Nanobody substitutions against the Lon protease N-terminal domain

The surface covered by this nanobody was a largely helical face of the N-terminal domain of Lon protease from Desulforamulus reducens, where small residues lay among charged side chains and a tyrosine.

Target sequence: LPLLPLRGILVFPYMVIHLDVGREKSIQAIEEAMVQDRMIFLATQREAQTDEPTVDDIYNIGTVAEVKQLLKLPGGTIRVLVEGIARAKIEKYEHQDPYFRVEVQQYSEEFEKGAEVEALMRSLVYQFEQYVKLSKRIPPETVVSVVNLEEPGRLADIIASHLALKIEDKQNVLESVEIVDRLEKLCGIVAKEL

Starting nanobody: QVQLQESGGGLVQAGGSLRLSCAASGTISDAFHVGWYRQAPGKERELVASIFTDVLTFYADSVKGRFTISRDNAKNTVYLQMNSLKPEDTAVYYCAVRLLDPGRRRSVYRYWGQGTQVTVSS

Folding the sequences together gives this model.
Amino acid sequence: LPLLPLRGILVFPYMVIHLDVGREKSIQAIEEAMVQDRMIFLATQREAQTDEPTVDDIYNIGTVAEVKQLLKLPGGTIRVLVEGIARAKIEKYEHQDPYFRVEVQQYSEEFEKGAEVEALMRSLVYQFEQYVKLSKRIPPETVVSVVNLEEPGRLADIIASHLALKIEDKQNVLESVEIVDRLEKLCGIVAKEL
Amino acid sequence: QVQLQESGGGLVQAGGSLRLSCAASGTISDAFHVGWYRQAPGKERELVASIFTDVLTFYADSVKGRFTISRDNAKNTVYLQMNSLKPEDTAVYYCAVRLLDPGRRRSVYRYWGQGTQVTVSS
Repeated sequence: LPLLPLRGILVFPYMVIHLDVGREKSIQAIEEAMVQDRMIFLATQREAQTDEPTVDDIYNIGTVAEVKQLLKLPGGTIRVLVEGIARAKIEKYEHQDPYFRVEVQQYSEEFEKGAEVEALMRSLVYQFEQYVKLSKRIPPETVVSVVNLEEPGRLADIIASHLALKIEDKQNVLESVEIVDRLEKLCGIVAKEL
Repeated sequence: QVQLQESGGGLVQAGGSLRLSCAASGTISDAFHVGWYRQAPGKERELVASIFTDVLTFYADSVKGRFTISRDNAKNTVYLQMNSLKPEDTAVYYCAVRLLDPGRRRSVYRYWGQGTQVTVSS
């Protein structure tokens, strides 16, 4: 997959967001994705200020995404609408010039519901309700949309995308590939924010 | 580091009651989750009851209406009141707490007690 290193932003699965892209390697990665299947790999840089990241400057776990729209802006910058699909790990850099290209292994979304997962899901929804009441920036109807989610991984990732967290904490949630661990972590994080 | 010790288990006739206690060596007021689990012979450990942030409680379907979880942060103790006990409730009961690392939000620490045996005779 073409790789787009992200500066100071992290894209979770199910997240839909605009990105403004100005670096030549990143533009070429997106253009290559558009020629193929519109699929791109998003991975956050360890330091937002790094202009020319190397392999070591980029987190190893990121999000497979689809480029939904592309708009060319004056000055050579492009604006893309992306939708996060699934978390994945970089297995190998196929090349780094003229753009980053990576081979990734996508994590399984299969899970078996049990009492502990159900308890964590209910607790996370409750905690998120309280968070939304205090936040004022999140529309109250957002809570309605998450209360109906039956998939624990989707619930976790959607809630995480709304939290005002440091990038390092968001990356830690993204790297929590086991659903019980991810839900536990989010429950604890939201409890501390209240 | 938190150490947990369960007490209050024993032998009881069906229909009877027991109250389990879990004493902590450190403060549990910062724990965002406290819970009771049980493990019957030949079965996996299962969640019985839990409290999130002193507010939200959860009970497994098999114990709803019969068991009550509570905590006393001043005494660093978690309780499980078990009423209308059935032979199917026979198991080793464990308490557990989860804390978030106060310096790094990336780590969840889970601490377990050593367990207390509950045996319900018919």

In the starting design, CDR2 and nearby framework residues lay along the target helix spanning Ala115 to Gln127, while CDR1 and CDR3 covered the one spanning Glu184 to Lys192. Residues are numbered sequentially along each chain, not by an antibody scheme. Every structure and effect described here came from computational prediction, not measurement. Each candidate was made from, and compared with, the best design so far, called the incumbent.

1. R98L with S107D was predicted to improve binding, and both were kept. In CDR3, Arg98 had formed salt bridges with target Glu116 and Glu184, whereas leucine only rested against Glu184. Position 107, previously without a lasting contact, gained a salt bridge to target Lys185, and binder Leu56 reached target Arg122. Either substitution could have supplied the benefit.

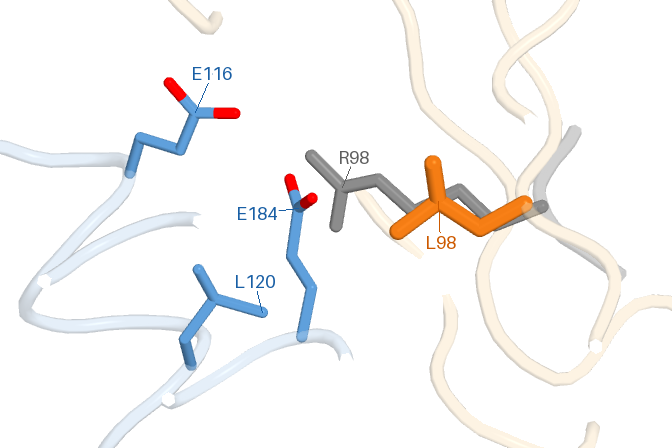
R98L beside target Glu116, Leu120 and Glu184, with the old side chain gray, the new one orange and target residues blue. The close-ups each come from a single predicted structure, whose polar contacts are dashed; some don't hold up in repeat predictions, and the text doesn't count them.

2. The calculation disfavored L98F with R110P. Binder Arg110 had paired with target Glu116 and Glu184, but proline held no stable contact. The nanobody adopted a different pose, in which position 98 left Glu184 for target Val35. Loss of the charge pairs, the added bulk or both may have displaced it.

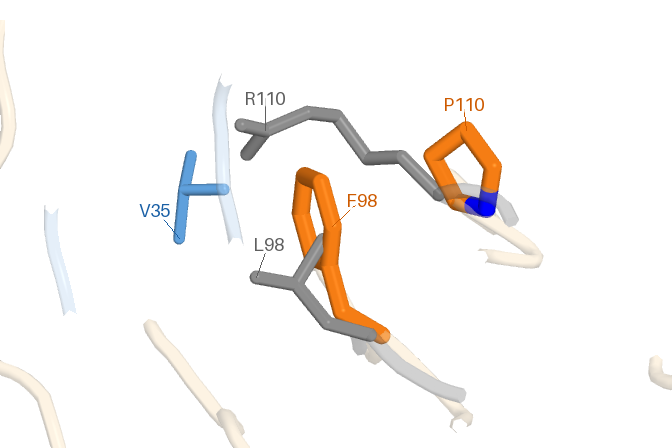
R110P and L98F with target Val35, the old binder superimposed on the new pose.

3. L56I with L98S was predicted to impair binding severely. Leu56 in CDR2 had touched target Arg122, Ser123 and Tyr126, and Leu98 had touched target Glu184. The candidate could not be placed reliably, so poorer nonpolar packing was only a possible explanation.

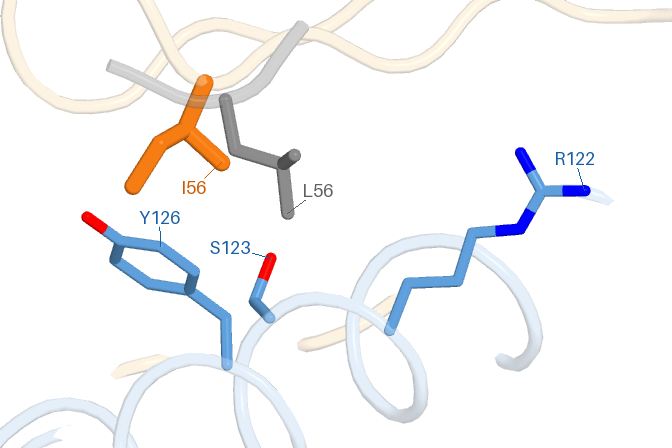
L56I overlaid on the earlier pose, near target Arg122, Ser123 and Tyr126.

4. L56T with R110N was strongly disfavored by the calculation. No dependable pose emerged. Threonine offered less nonpolar surface to the target around Tyr126, and asparagine lacked the charge that had paired with target Glu116 and Glu184. Either loss could have mattered.

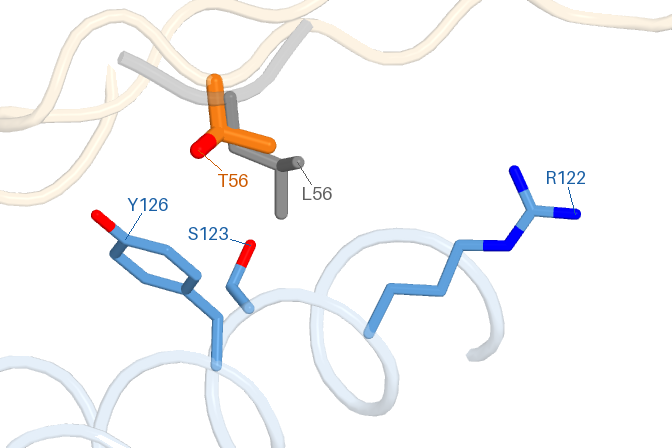
L56T overlaid on the earlier pose, with target Arg122, Ser123 and Tyr126.

5. D101S was predicted to be beneficial and was carried forward. Neither residue at this CDR3 position made a persistent target contact. Nearby, a backbone hydrogen bond to target Asn172 passed from binder Arg105 to Arg106, and binder Asp107 also gained a hydrogen bond to Asn172. The effect may therefore have been indirect, through the shape of the loop.

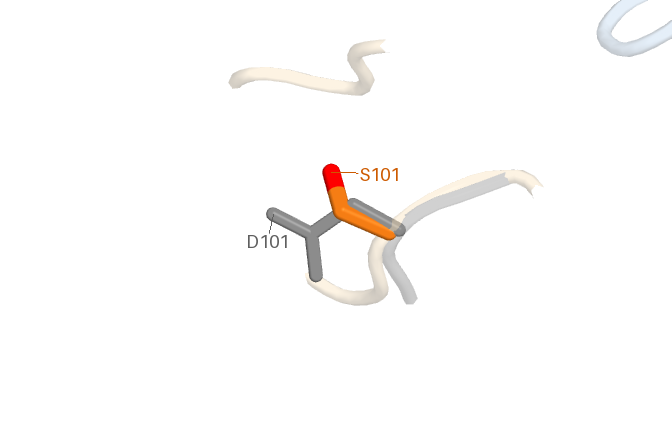
D101S, with no target residue near enough to draw.

6. A candidate carrying T53R and F58W was predicted to bind far more weakly. In CDR2, Thr53 had only grazed target Gln127 and Ala191, while Phe58 had lain against target Ala115, Glu118, Ala119 and Arg122. Both replacements were larger and may have crowded the helices, but there was no trustworthy pose to show this.

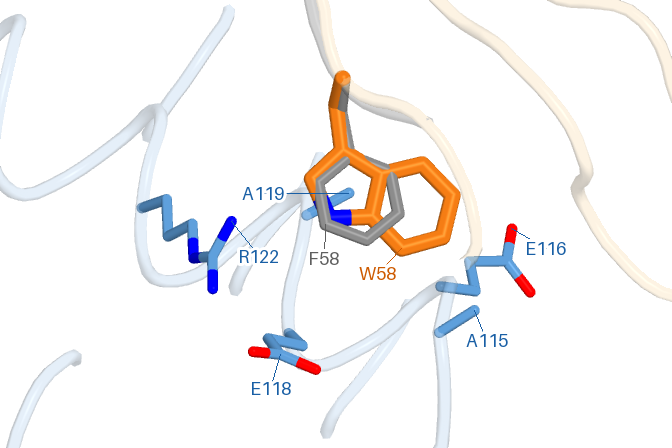
F58W overlaid on the earlier pose, with target Ala115, Glu116, Glu118, Ala119 and Arg122.

7. L56F was predicted to boost binding and entered the incumbent. Leucine had by then contacted only target Ser123 and Tyr126, and phenylalanine covered Arg122 as well. Binder Thr53 settled against target Ala191, although binder Arg104 lost its salt bridge to target Glu168 and Asp107 its hydrogen bond to target Asn172. The broad ring probably fitted this stretch of helix better.

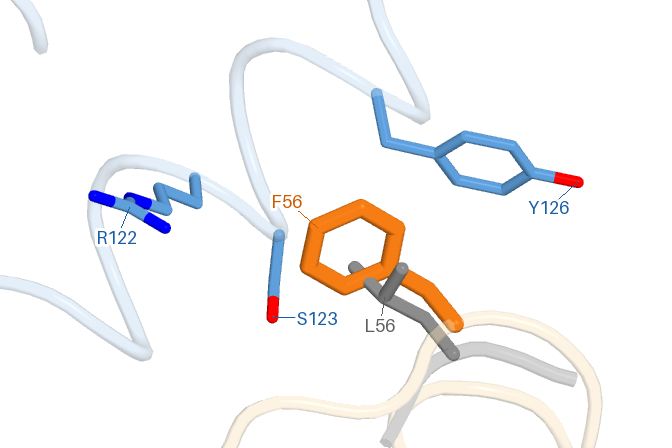
L56F with target Arg122, Ser123 and Tyr126.

8. Together, F56Y and R106K were predicted to diminish binding. Tyr56 retained the neighbors of phenylalanine, but binder Thr53 lost target Ala191. Arg106 in CDR3 had formed salt bridges with target Asp169 and Glu193, despite lying near the like charges of Lys166 and Lys192. Lysine avoided those charges, kept the Asp169 bridge and the backbone bond to Asn172, and touched target Ile189, but gave up Glu193. The lost bridge or the added hydroxyl could have been responsible.

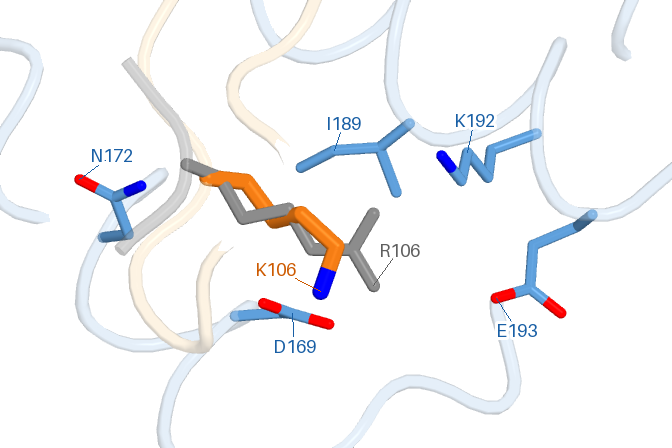
R106K with target Asp169, Asn172, Ile189, Lys192 and Glu193.

9. R105Y was predicted to be roughly neutral, and the incumbent stayed. Arg105 in CDR3 had no consistent partner, whereas tyrosine lay against target Gly188, Ile189 and Lys192 and made a backbone hydrogen bond to Asn172. Binder Phe32 also reached target Ala191. The contacts did not explain why these additions brought no benefit.

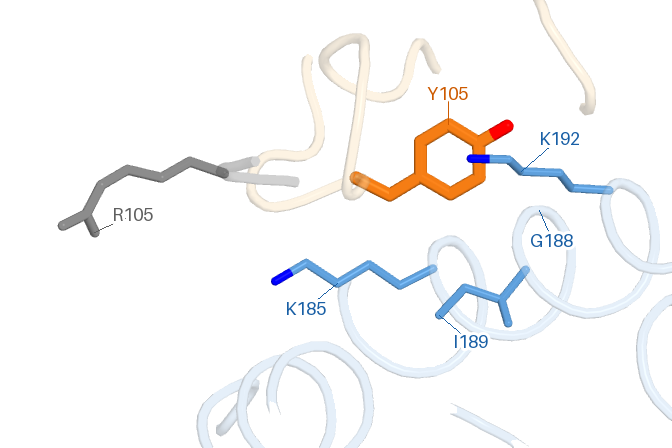
R105Y with target Lys185, Gly188, Ile189 and Lys192, the old binder superimposed on the new pose.

10. F56L with F58M was predicted to be highly deleterious. Leu56 retained only target Ser123, Met58 lost target Ala115 and Glu118, and binder Thr53 left target Ala191. New contacts from binder Arg105 and Asp107 to target Asn172 did not compensate. Removing both rings probably left too little of the helix covered, consistent with candidate 7.

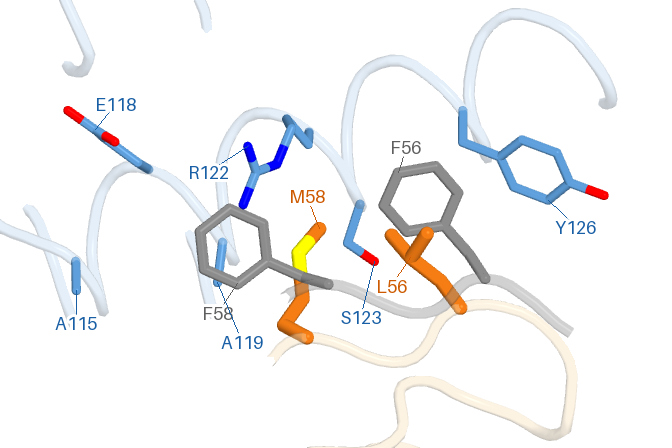
F58M and F56L with target Ala115, Glu118, Ala119, Arg122, Ser123 and Tyr126.

11. With L98K, the nanobody was predicted to bind more weakly. Lysine kept the packing against target Glu184 and added salt bridges to Glu116 and Glu184, much like the original arginine. Stripping water from a charged group here may have cost more than those bridges returned.

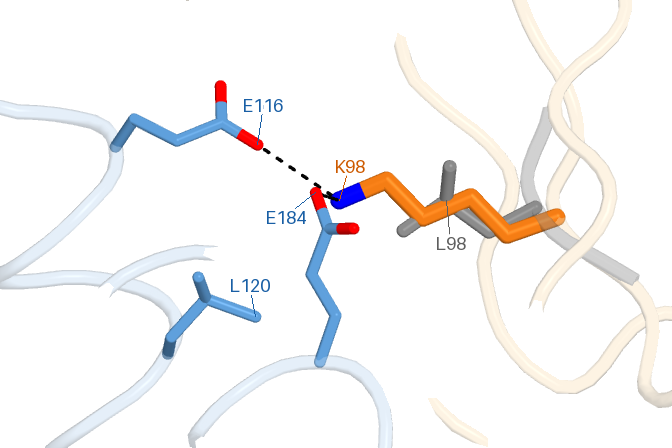
L98K with target Glu116, Leu120 and Glu184.

12. The calculation favored D30E with H33F, and both CDR1 substitutions were kept. Position 30 had no lasting target contact before or after. His33 had only brushed target Leu120, whereas phenylalanine packed against both Ala119 and Leu120. Binder Tyr37 gained packing with target Glu116, and Arg106 a backbone hydrogen bond to target Lys185. Better coverage of a nonpolar patch was a plausible cause, though neither substitution was tested alone.

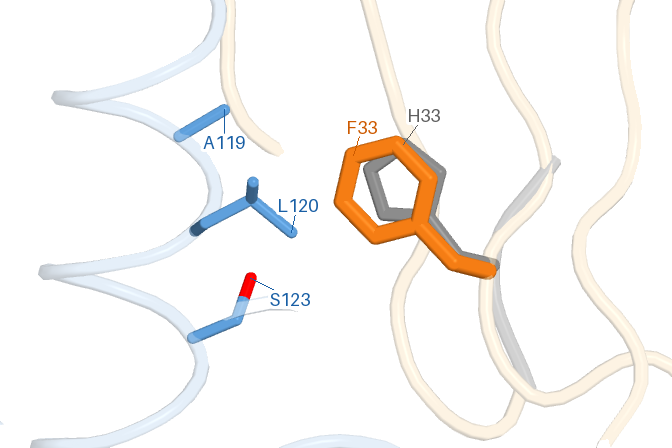
H33F with target Ala119, Leu120 and Ser123.

13. L98H was predicted to diminish binding sharply. Histidine still touched target Glu184 and added a hydrogen bond to it, but binder Phe33 lost target Ala119 and Leu120, and binder Phe52 lost target Ala191. The polar ring apparently disturbed the surrounding packing.

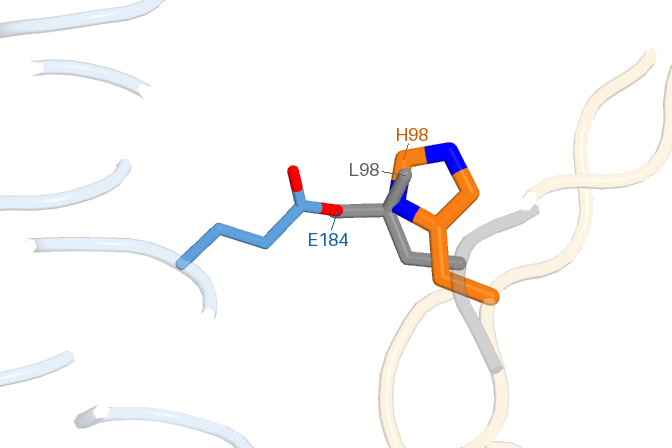
L98H with target Glu184.

14. V108Q was predicted to impair binding greatly. Val108 in CDR3 had rested against target Glu184 and Lys185, and the candidate yielded no reliable pose. A compact nonpolar residue may have suited the carbon stems of those side chains better than a longer, polar one.

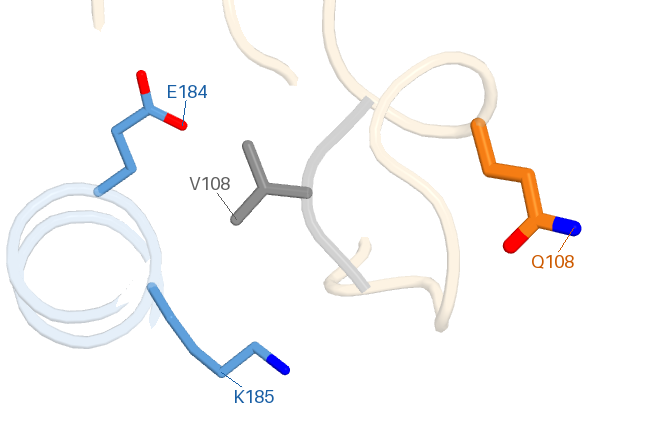
V108Q overlaid on the earlier pose, with target Glu184 and Lys185.

15. F33R with T53V was heavily disfavored by the calculation. Phe33 had covered target Ala119 and Leu120, and Thr53 had touched target Ala191. Placement of the candidate was too uncertain to assign contacts. A charge on the nonpolar patch may have been costly, but loss of the threonine hydroxyl could also have contributed.

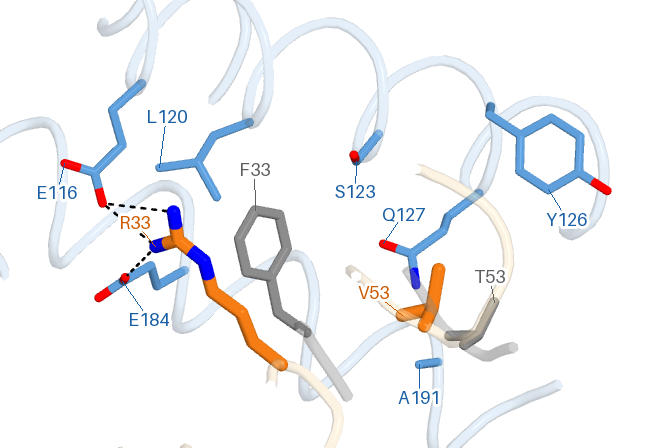
F33R and T53V with target Glu116, Leu120, Ser123, Tyr126, Gln127, Glu184 and Ala191.

The best design was candidate 12, which carried D30E, H33F, L56F, R98L, D101S and S107D. Its interface was modelled with confidence, and it was predicted to bind far more tightly than the starting nanobody.

Final sequence: QVQLQESGGGLVQAGGSLRLSCAASGTISEAFFVGWYRQAPGKERELVASIFTDVFTFYADSVKGRFTISRDNAKNTVYLQMNSLKPEDTAVYYCAVLLLSPGRRRDVYRYWGQGTQVTVSS

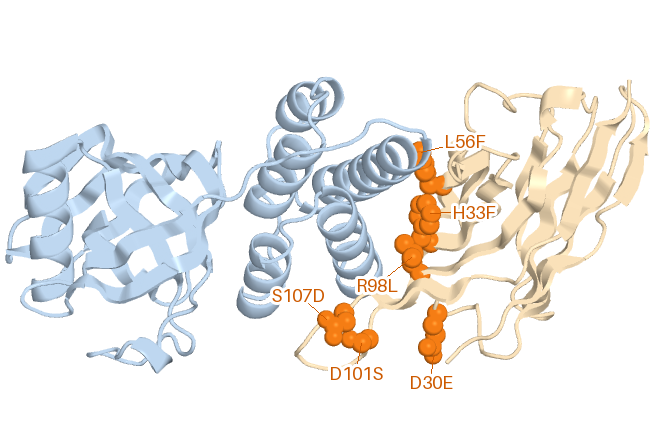
The final complex, with the target pale blue, the binder pale orange and side chains that differ from the start as orange spheres.

Against this target, the predictions favored aromatic coverage of the helix from Ala115 to Gln127, supplied by binder Phe33, Phe52, Phe56 and Phe58. On the helix bearing target Glu184, they favored nonpolar Leu98 and Val108, alongside the unvaried Phe32 and Leu100. Binder Arg110 paired with target Glu116 and Glu184, and Arg106 with target Asp169 and Glu193. Both arginines seemed worth keeping, although neither was replaced alone.

The clearest things to avoid were lysine or histidine at binder position 98 and glutamine at 108. Paired substitutions also cast doubt on smaller residues at 56, replacements for Phe58 and arginine at 33 or 53. Overall, the predictions favored preserving nonpolar packing over trading it for extra salt bridges or hydrogen bonds.